How do you grip a surface where greasy helices run right up against polar, acidic loops? Hydrocarbon needs a partner of matching shape, while any amide or carboxylate buried beside it needs compensation for the water it loses. That was the problem posed by our target, a DnaB-like helicase N-terminal domain-containing protein from Pseudomonas, and the binder was an antibody Fv. Every structure and effect I describe is a model's prediction, untested by experiment.

The target: MSLLDLVPPHSIEVEQGVIGGLLLDNSAWDLVADMLSAGDFFRRDHRMIYQAIEKLAARGSPIDVVTVFECLDEPDEAGGVG

The starting Fv: VH: QVQLVQSGAEVKKPGSSVKVSCKASGGTLRVNVVSWVRQAPGQGLEWMGWILVLVDDTNYAQKFQGRVIITADESSNTAYMELNSLKSEDTAVYYCAKNMHQRSSSGGSKYVIVLEIWGQGTMVTVSS VL: DIVLTQTPLSLPVSLGDQASISCRSSQSLLDSNGDNNLHWYLQKPGQSPKLLIYKASERFSGVPDRFSGSGSGTDFTLKISRVEAEDLGVYFCSQSLTPLYLTFGAGTKLELK

Binder residues carry HC or LC, for heavy or light chain, and untagged residues are the target's. Numbering runs sequentially along each chain.

At the outset, CDR-H1 lay against Val65 and Phe69, and CDR-H2 covered the helix running from Gln16 to Leu24. CDR-H3 supplied hydrogen bonds and a salt bridge, while LC Pro99 touched Leu24. Each variant was built on the baseline, the best design up to that point.

## Variant 1: HC L54Y and V55I

Introduced together into CDR-H2, HC L54Y and V55I were predicted to impair binding severely. HC Leu54 had rested against Ile49 and Val65, while HC Val55 touched Ile19 and hydrogen-bonded to Gln16 through its backbone. The variant could not be placed reliably on the target. Both side chains grew, so crowding was plausible, and we kept the baseline.

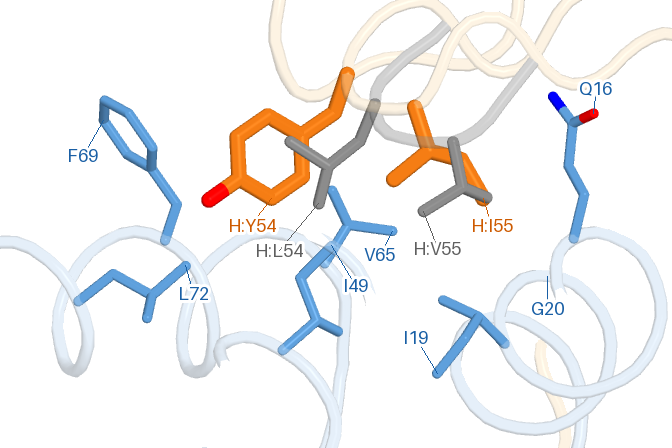
HC L54Y and V55I near Gln16, Ile19, Ile49 and Val65, with old side chains gray, new ones orange and target residues blue. The close-ups each come from a single predicted structure, whose polar contacts are dashed; the text counts only contacts that most of the models share.

## Variant 2: HC L52V and K110V

With HC L52V and K110V, the binder was expected to bind about as avidly as the baseline, which stayed. Of the CDR-H2 leucine's partners, Gly20, Leu23, Leu24 and Val65, valine retained only Leu24. In CDR-H3, HC Val110 grazed Leu24, as the lysine had, and also Asp25. HC Ser109 gained contact with Asn26 but lost its hydrogen bond to Ile63. Apparently these nonpolar replacements were tolerable together.

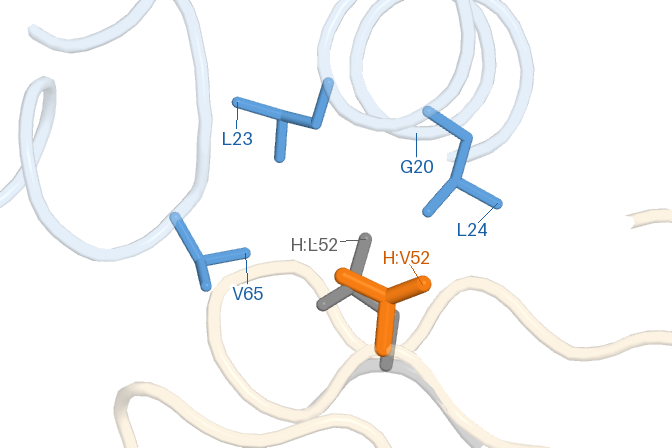
HC L52V beside Gly20, Leu23, Leu24 and Val65.

## Variant 3: HC L54T and R103N

Under HC L54T and R103N, the modelled interface became much weaker, and no dependable complex emerged. Threonine brought a hydroxyl to where leucine had met Ile49 and Val65. Neutral asparagine could not reproduce the salt bridge from HC Arg103, in CDR-H3, to Glu70. Either could have been costly, and neither was kept.

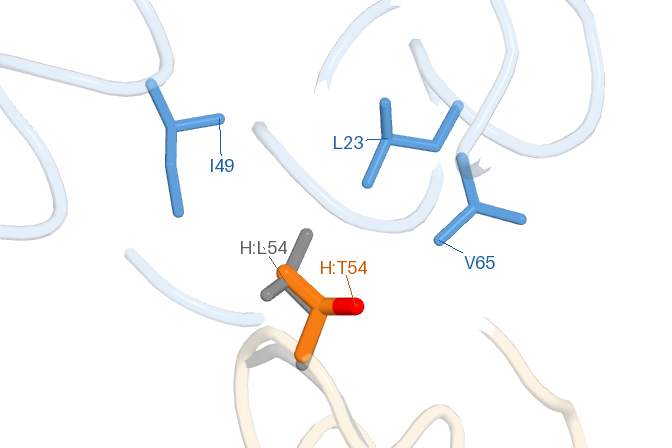
HC L54T with Leu23, Ile49 and Val65.

## Variant 4: HC L54Y and R103N

The prediction for HC L54Y with R103N was a binder less potent than the baseline. The drop was plain, though smaller than with threonine, and again the binding geometry was uncertain. The pair disturbed both the leucine's hydrophobic seat and the Glu70 salt bridge, so blame could not be divided.

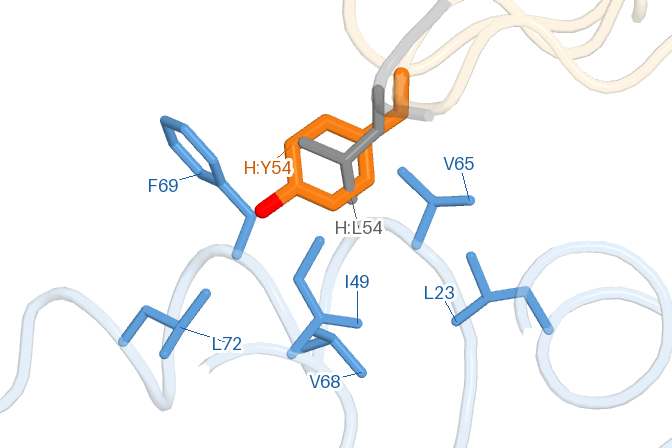
HC L54Y among Ile49, Val65, Val68 and Phe69.

## Variant 5: HC L52Y and Y111E

Next, HC L52Y and Y111E: predicted binding far down, with no credible docking. Both original residues had leaned on Leu24, and HC Tyr111, in CDR-H3, also shared a main-chain hydrogen bond with it. A bulky ring and a carboxylate may both have been poor neighbors for that leucine.

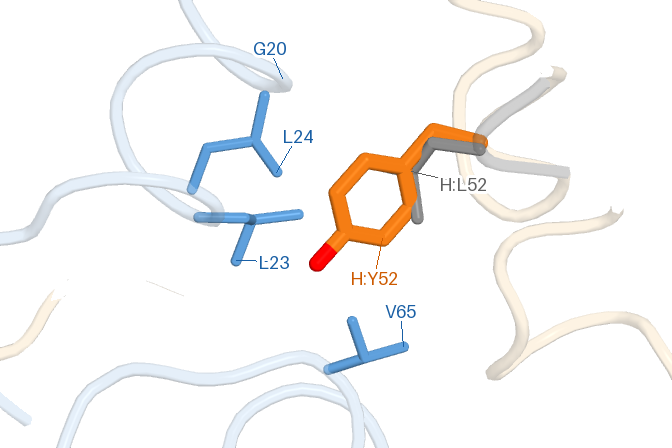
HC L52Y facing Gly20, Leu23, Leu24 and Val65.

## Variant 6: HC Y111R

Introduced alone, HC Y111R sharply impaired predicted binding and left the complex unresolved. Arginine could in principle make the same backbone bond to Leu24, so suspicion fell on the side chain. With both charges having fared badly here, I inferred that covering Leu24 called for something uncharged and hydrophobic.

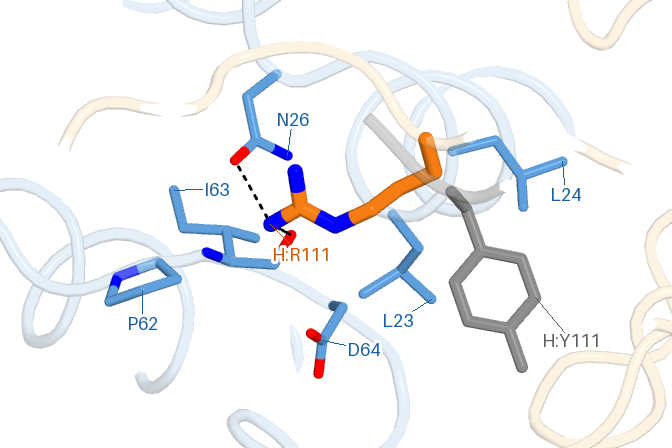
HC Y111R near Leu23, Leu24, Asn26 and Ile63.

## Variant 7: HC V55I

The binder with only HC V55I was expected to bind less avidly than the baseline. Isoleucine preserved the Ile19 contact and the backbone bond to Gln16. However, HC Leu52 came away from Gly20, and HC Asp57 from both Gln16 and Gly20. Glycine lets a partner approach a helix closely, and the extra methylene probably propped the loop away.

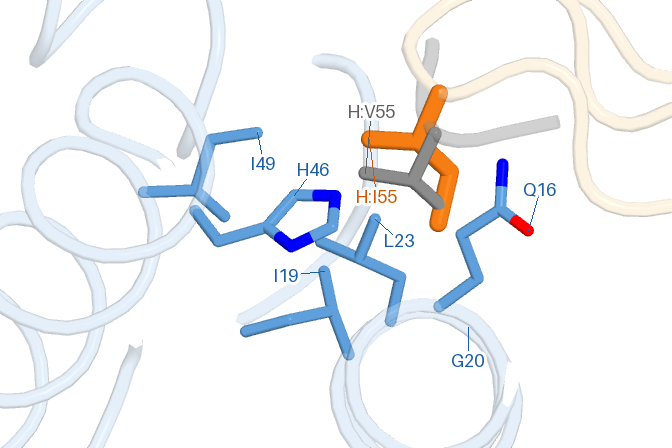
HC V55I beside Gln16, Ile19, Gly20 and Leu23.

## Variant 8: HC V55T

Under HC V55T, the computed interface became far weaker, with no trustworthy arrangement to inspect. Threonine has nearly valine's shape but swaps a methyl for a hydroxyl, which was presumably costly to bury near Ile19. This position seemed sensitive to polarity as well as size, and valine stayed.

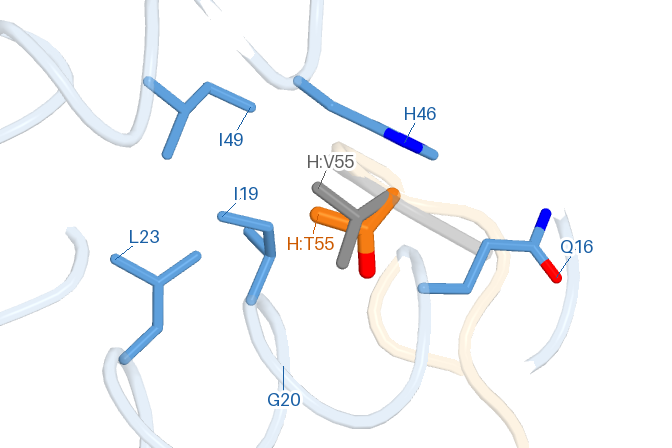
HC V55T near Gln16, Ile19, Leu23 and Ile49.

## Variant 9: HC V31I

In CDR-H1, HC V31I left the binder about equally potent in the model. Isoleucine met Val65 and Phe69 just as valine had. There seemed to be room for the extra carbon, but it found no new partner, and the baseline stood.

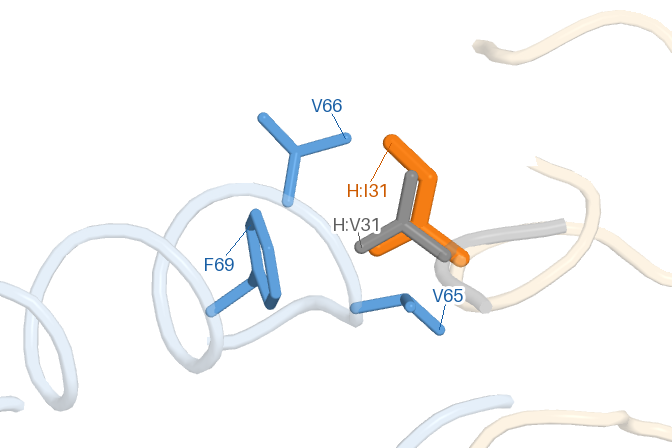
HC V31I with Val65, Val66 and Phe69.

## Variant 10: HC L52N and D57A

Then HC L52N and D57A: predicted binding down steeply, and no convincing complex. Asparagine put an amide where leucine had covered Leu23 and Leu24, while alanine shortened the residue lying against Gln16 and Gly20. Either might have loosened CDR-H2 from this helix.

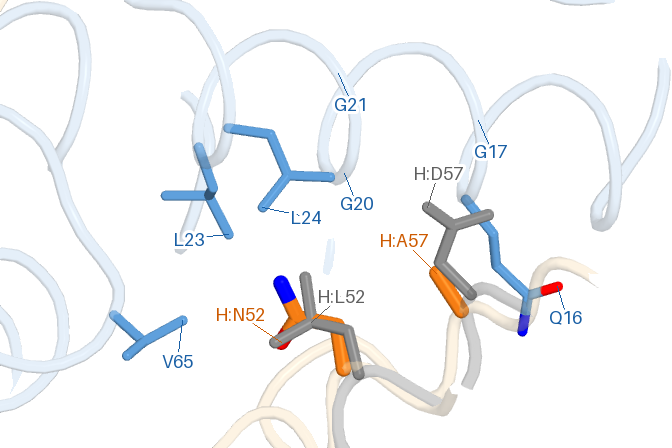
HC L52N and D57A along Gln16, Gly20, Leu23 and Leu24.

## Variant 11: HC V31L and G108F

Introduced together, HC V31L and G108F improved predicted binding, and both entered the baseline. HC Leu31 kept the valine's partners, Val65 and Phe69. In CDR-H3, HC Gly108 had made no lasting contact, whereas phenylalanine reached Asn26, Trp29 and Ile63. Meanwhile, HC Leu52 lost Val65 and HC Leu54 lost Ile49. Burying a ring against tryptophan and isoleucine was an attractive explanation, but neither substitution was tried alone.

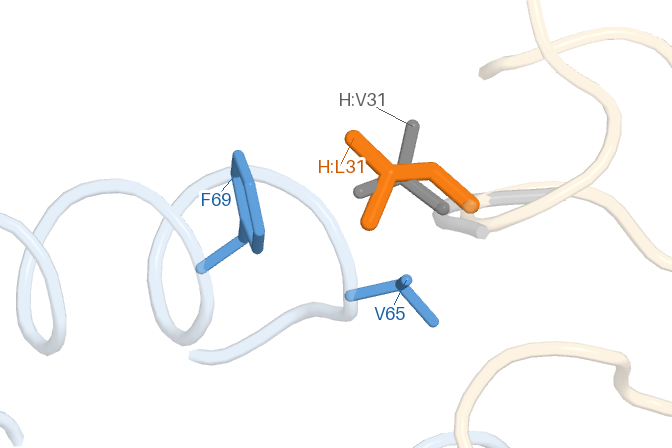
HC V31L against Val65 and Phe69.

## Variant 12: HC S109G

With HC S109G, the binder was expected to bind less avidly than the new baseline. Glycine retained the backbone hydrogen bonds to Asn26 but had no hydroxyl to offer the Ile63 backbone. That bond had also vanished in variant 2 without net cost, so added flexibility in CDR-H3 may have contributed. Serine stayed.

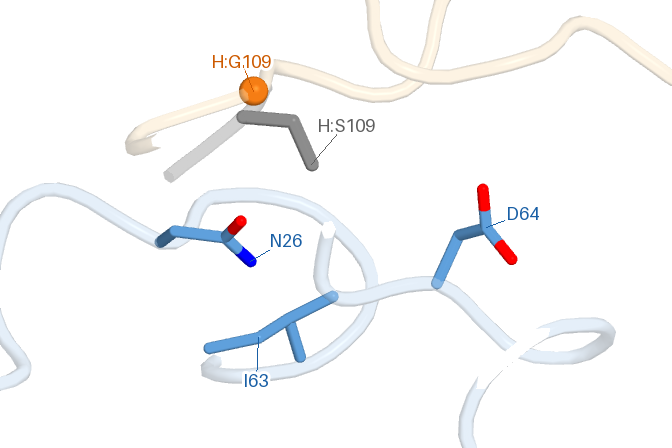
HC S109G near Asn26, Ile63 and Asp64.

## Variant 13: HC R30M and L52I

Under HC R30M and L52I, the modelled interface became neither clearly stronger nor weaker, and the pair was not adopted. Methionine lay against Phe69 as the CDR-H1 arginine had, suggesting that charge was dispensable there. Isoleucine held Gly20 and Leu24 but lost Leu23. Elsewhere, HC Leu31 traded Val65 for Val66 and HC Leu54 reached Val68, while HC Ser109 lost its Ile63 bond and HC Lys110 left Asp25.

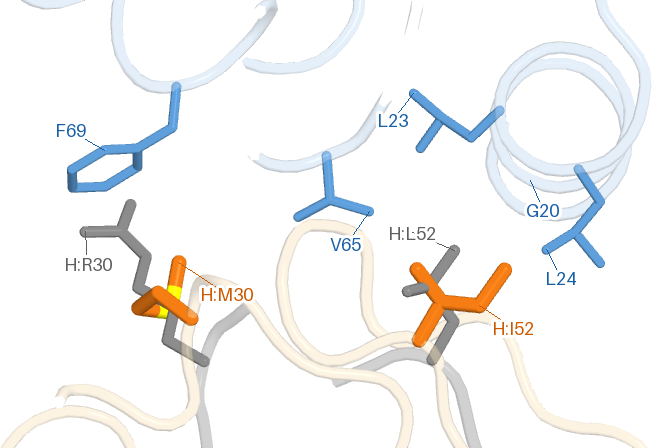
HC R30M and L52I with Gly20, Leu23, Leu24 and Phe69.

## Variant 14: HC K110G

HC K110G was predicted to render the binder far less potent, and its position on the target became uncertain. The lysine had rested against Asp25, yet valine had been tolerated here in variant 2. So I suspected that glycine's freedom, more than the missing charge, unsettled a loop whose neighboring residues made backbone bonds to the target.

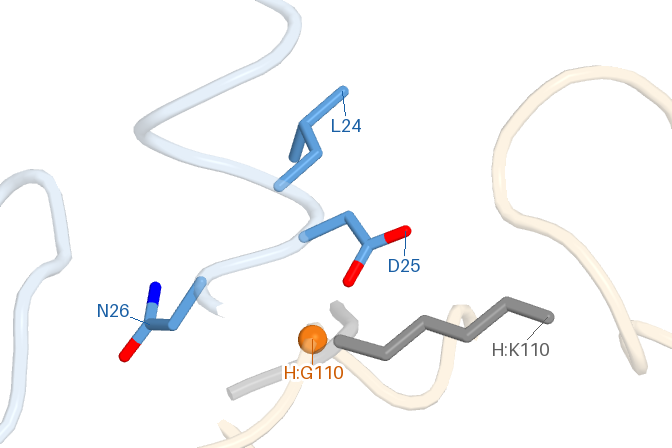
HC K110G beside Leu24, Asp25 and Asn26.

## Variant 15: HC L54Y and D57E

For HC L54Y and D57E: computed binding far down, without a reliable complex. HC Leu54 by then only brushed Leu23 and Val65, while HC Asp57 sat against Gln16 and Gly20. Both replacements were longer and may have crowded the helices. Tyrosine here had accompanied a loss every time, though always with a second substitution.

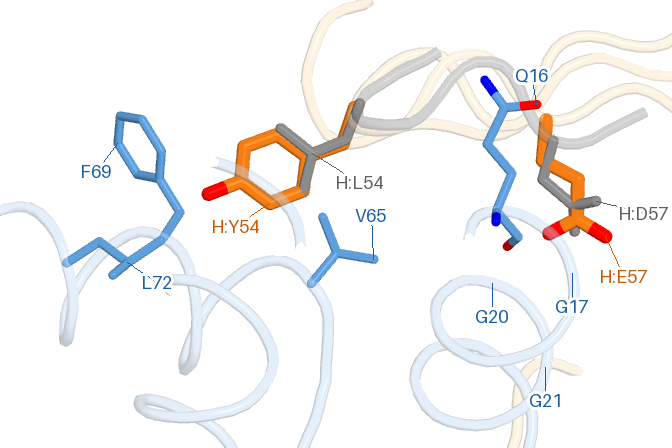
HC L54Y and D57E near Gln16, Gly20, Val65 and Phe69.

## Variant 16: HC L54V

Introduced alone, HC L54V improved predicted binding and joined the baseline. Where leucine had skimmed Leu23 and Val65, valine settled against Phe69, although HC Val55 lost Ile19. A compact, branched hydrocarbon probably seated better here, without tyrosine's bulk or threonine's hydroxyl.

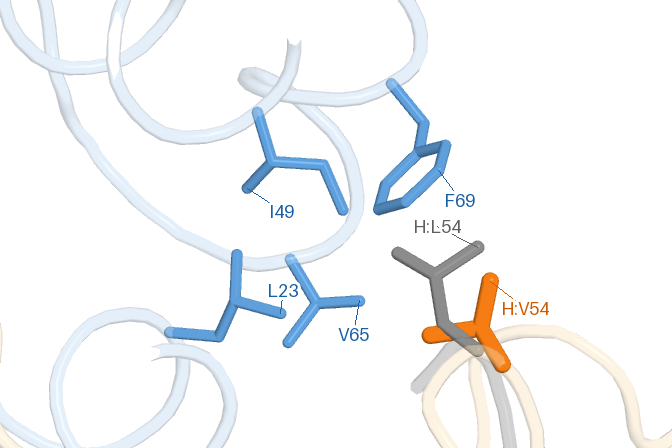
HC L54V among Leu23, Ile49, Val65 and Phe69.

## Variant 17: HC S109L and K110R

The binder with HC S109L and K110R was expected to bind much less avidly, and it adopted no dependable orientation. The serine had hydrogen-bonded to Asn26 and Ile63, and the lysine had touched Asp25. Arginine preserved the charge, while leucine put bulk into a polar niche. Leucine was therefore my likelier suspect, though unproven, and both were dropped.

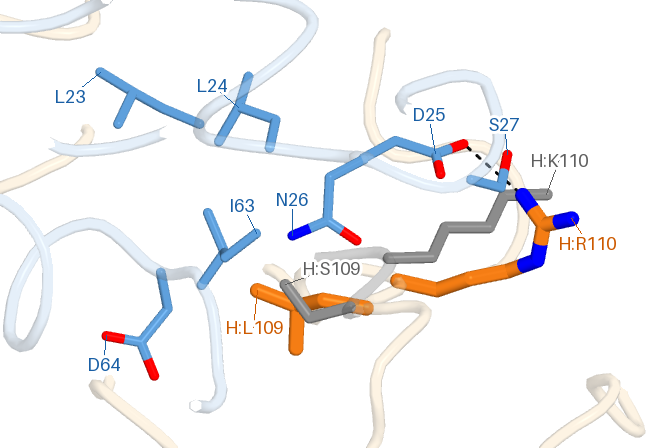
HC S109L and K110R near Asp25, Asn26 and Ile63.

## Variant 18: HC S104A and Y111V

Under HC S104A and Y111V, the predicted interface became stronger, and both were kept. In CDR-H3, serine had only grazed Pro62 and Asp64, whereas alanine nestled against them and made a backbone hydrogen bond to Asp64. HC Val111 preserved the tyrosine's contact and main-chain bond with Leu24, so a ring seemed unnecessary. HC Arg103 gained a salt bridge to Asp64 and contact with Val66, which HC His101 gave up, and HC Phe108 reached Ser27. The loop had apparently reseated, but the credit belonged to the pair.

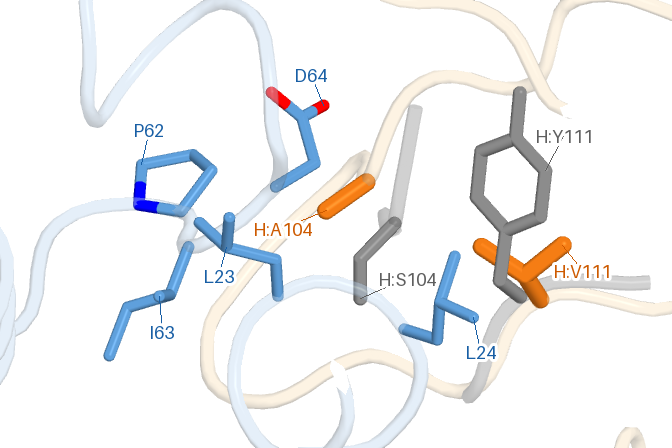
HC S104A and Y111V with Leu24, Pro62 and Asp64.

## What the target asked for

That last variant was the best overall. It carried HC V31L, L54V, S104A, G108F and Y111V, and was predicted to bind far better than the starting Fv, through a confidently modelled interface.

The final Fv: VH: QVQLVQSGAEVKKPGSSVKVSCKASGGTLRLNVVSWVRQAPGQGLEWMGWILVVVDDTNYAQKFQGRVIITADESSNTAYMELNSLKSEDTAVYYCAKNMHQRASSGFSKVVIVLEIWGQGTMVTVSS VL: DIVLTQTPLSLPVSLGDQASISCRSSQSLLDSNGDNNLHWYLQKPGQSPKLLIYKASERFSGVPDRFSGSGSGTDFTLKISRVEAEDLGVYFCSQSLTPLYLTFGAGTKLELK

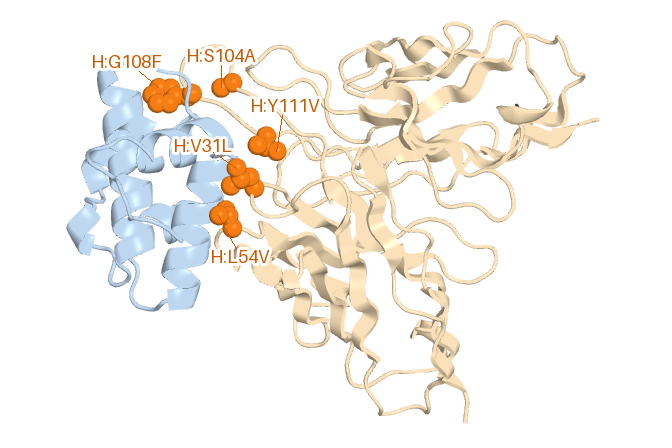
The whole final complex, with the target pale blue, the binder pale orange and side chains that differ from the start as orange spheres.

So what did the predictions favor? On the helices, they favored closely fitted hydrophobic side chains. HC Val33, Trp50, Leu52 and Val111 gathered around Leu24, HC Val55 met Leu23, and HC Leu31 and Val54 shared Phe69. HC positions 31 and 52 tolerated some aliphatic variety, whereas valine did best at HC 54 and 55. HC Asp57 remained against Gln16 and Gly20.

Toward the loops, they favored a CDR-H3 rich in backbone hydrogen bonds: HC Ala104 to Asp64, HC Gly107 to Ile63, HC Ser109 to Asn26 and HC Val111 to Leu24. Around these went a ring at HC 108 for Trp29 and Ile63, the small hydroxyl of HC Ser109, and HC Arg103 paired with a target carboxylate.

The clearest things to avoid were extra bulk or polarity at HC 55, charge at HC 111, and glycine at HC 109 or 110. On the weaker evidence of paired substitutions, the predictions also disfavored tyrosine or polar side chains at HC 52 and 54, leucine at HC 109, and replacing HC Asp57 or Arg103.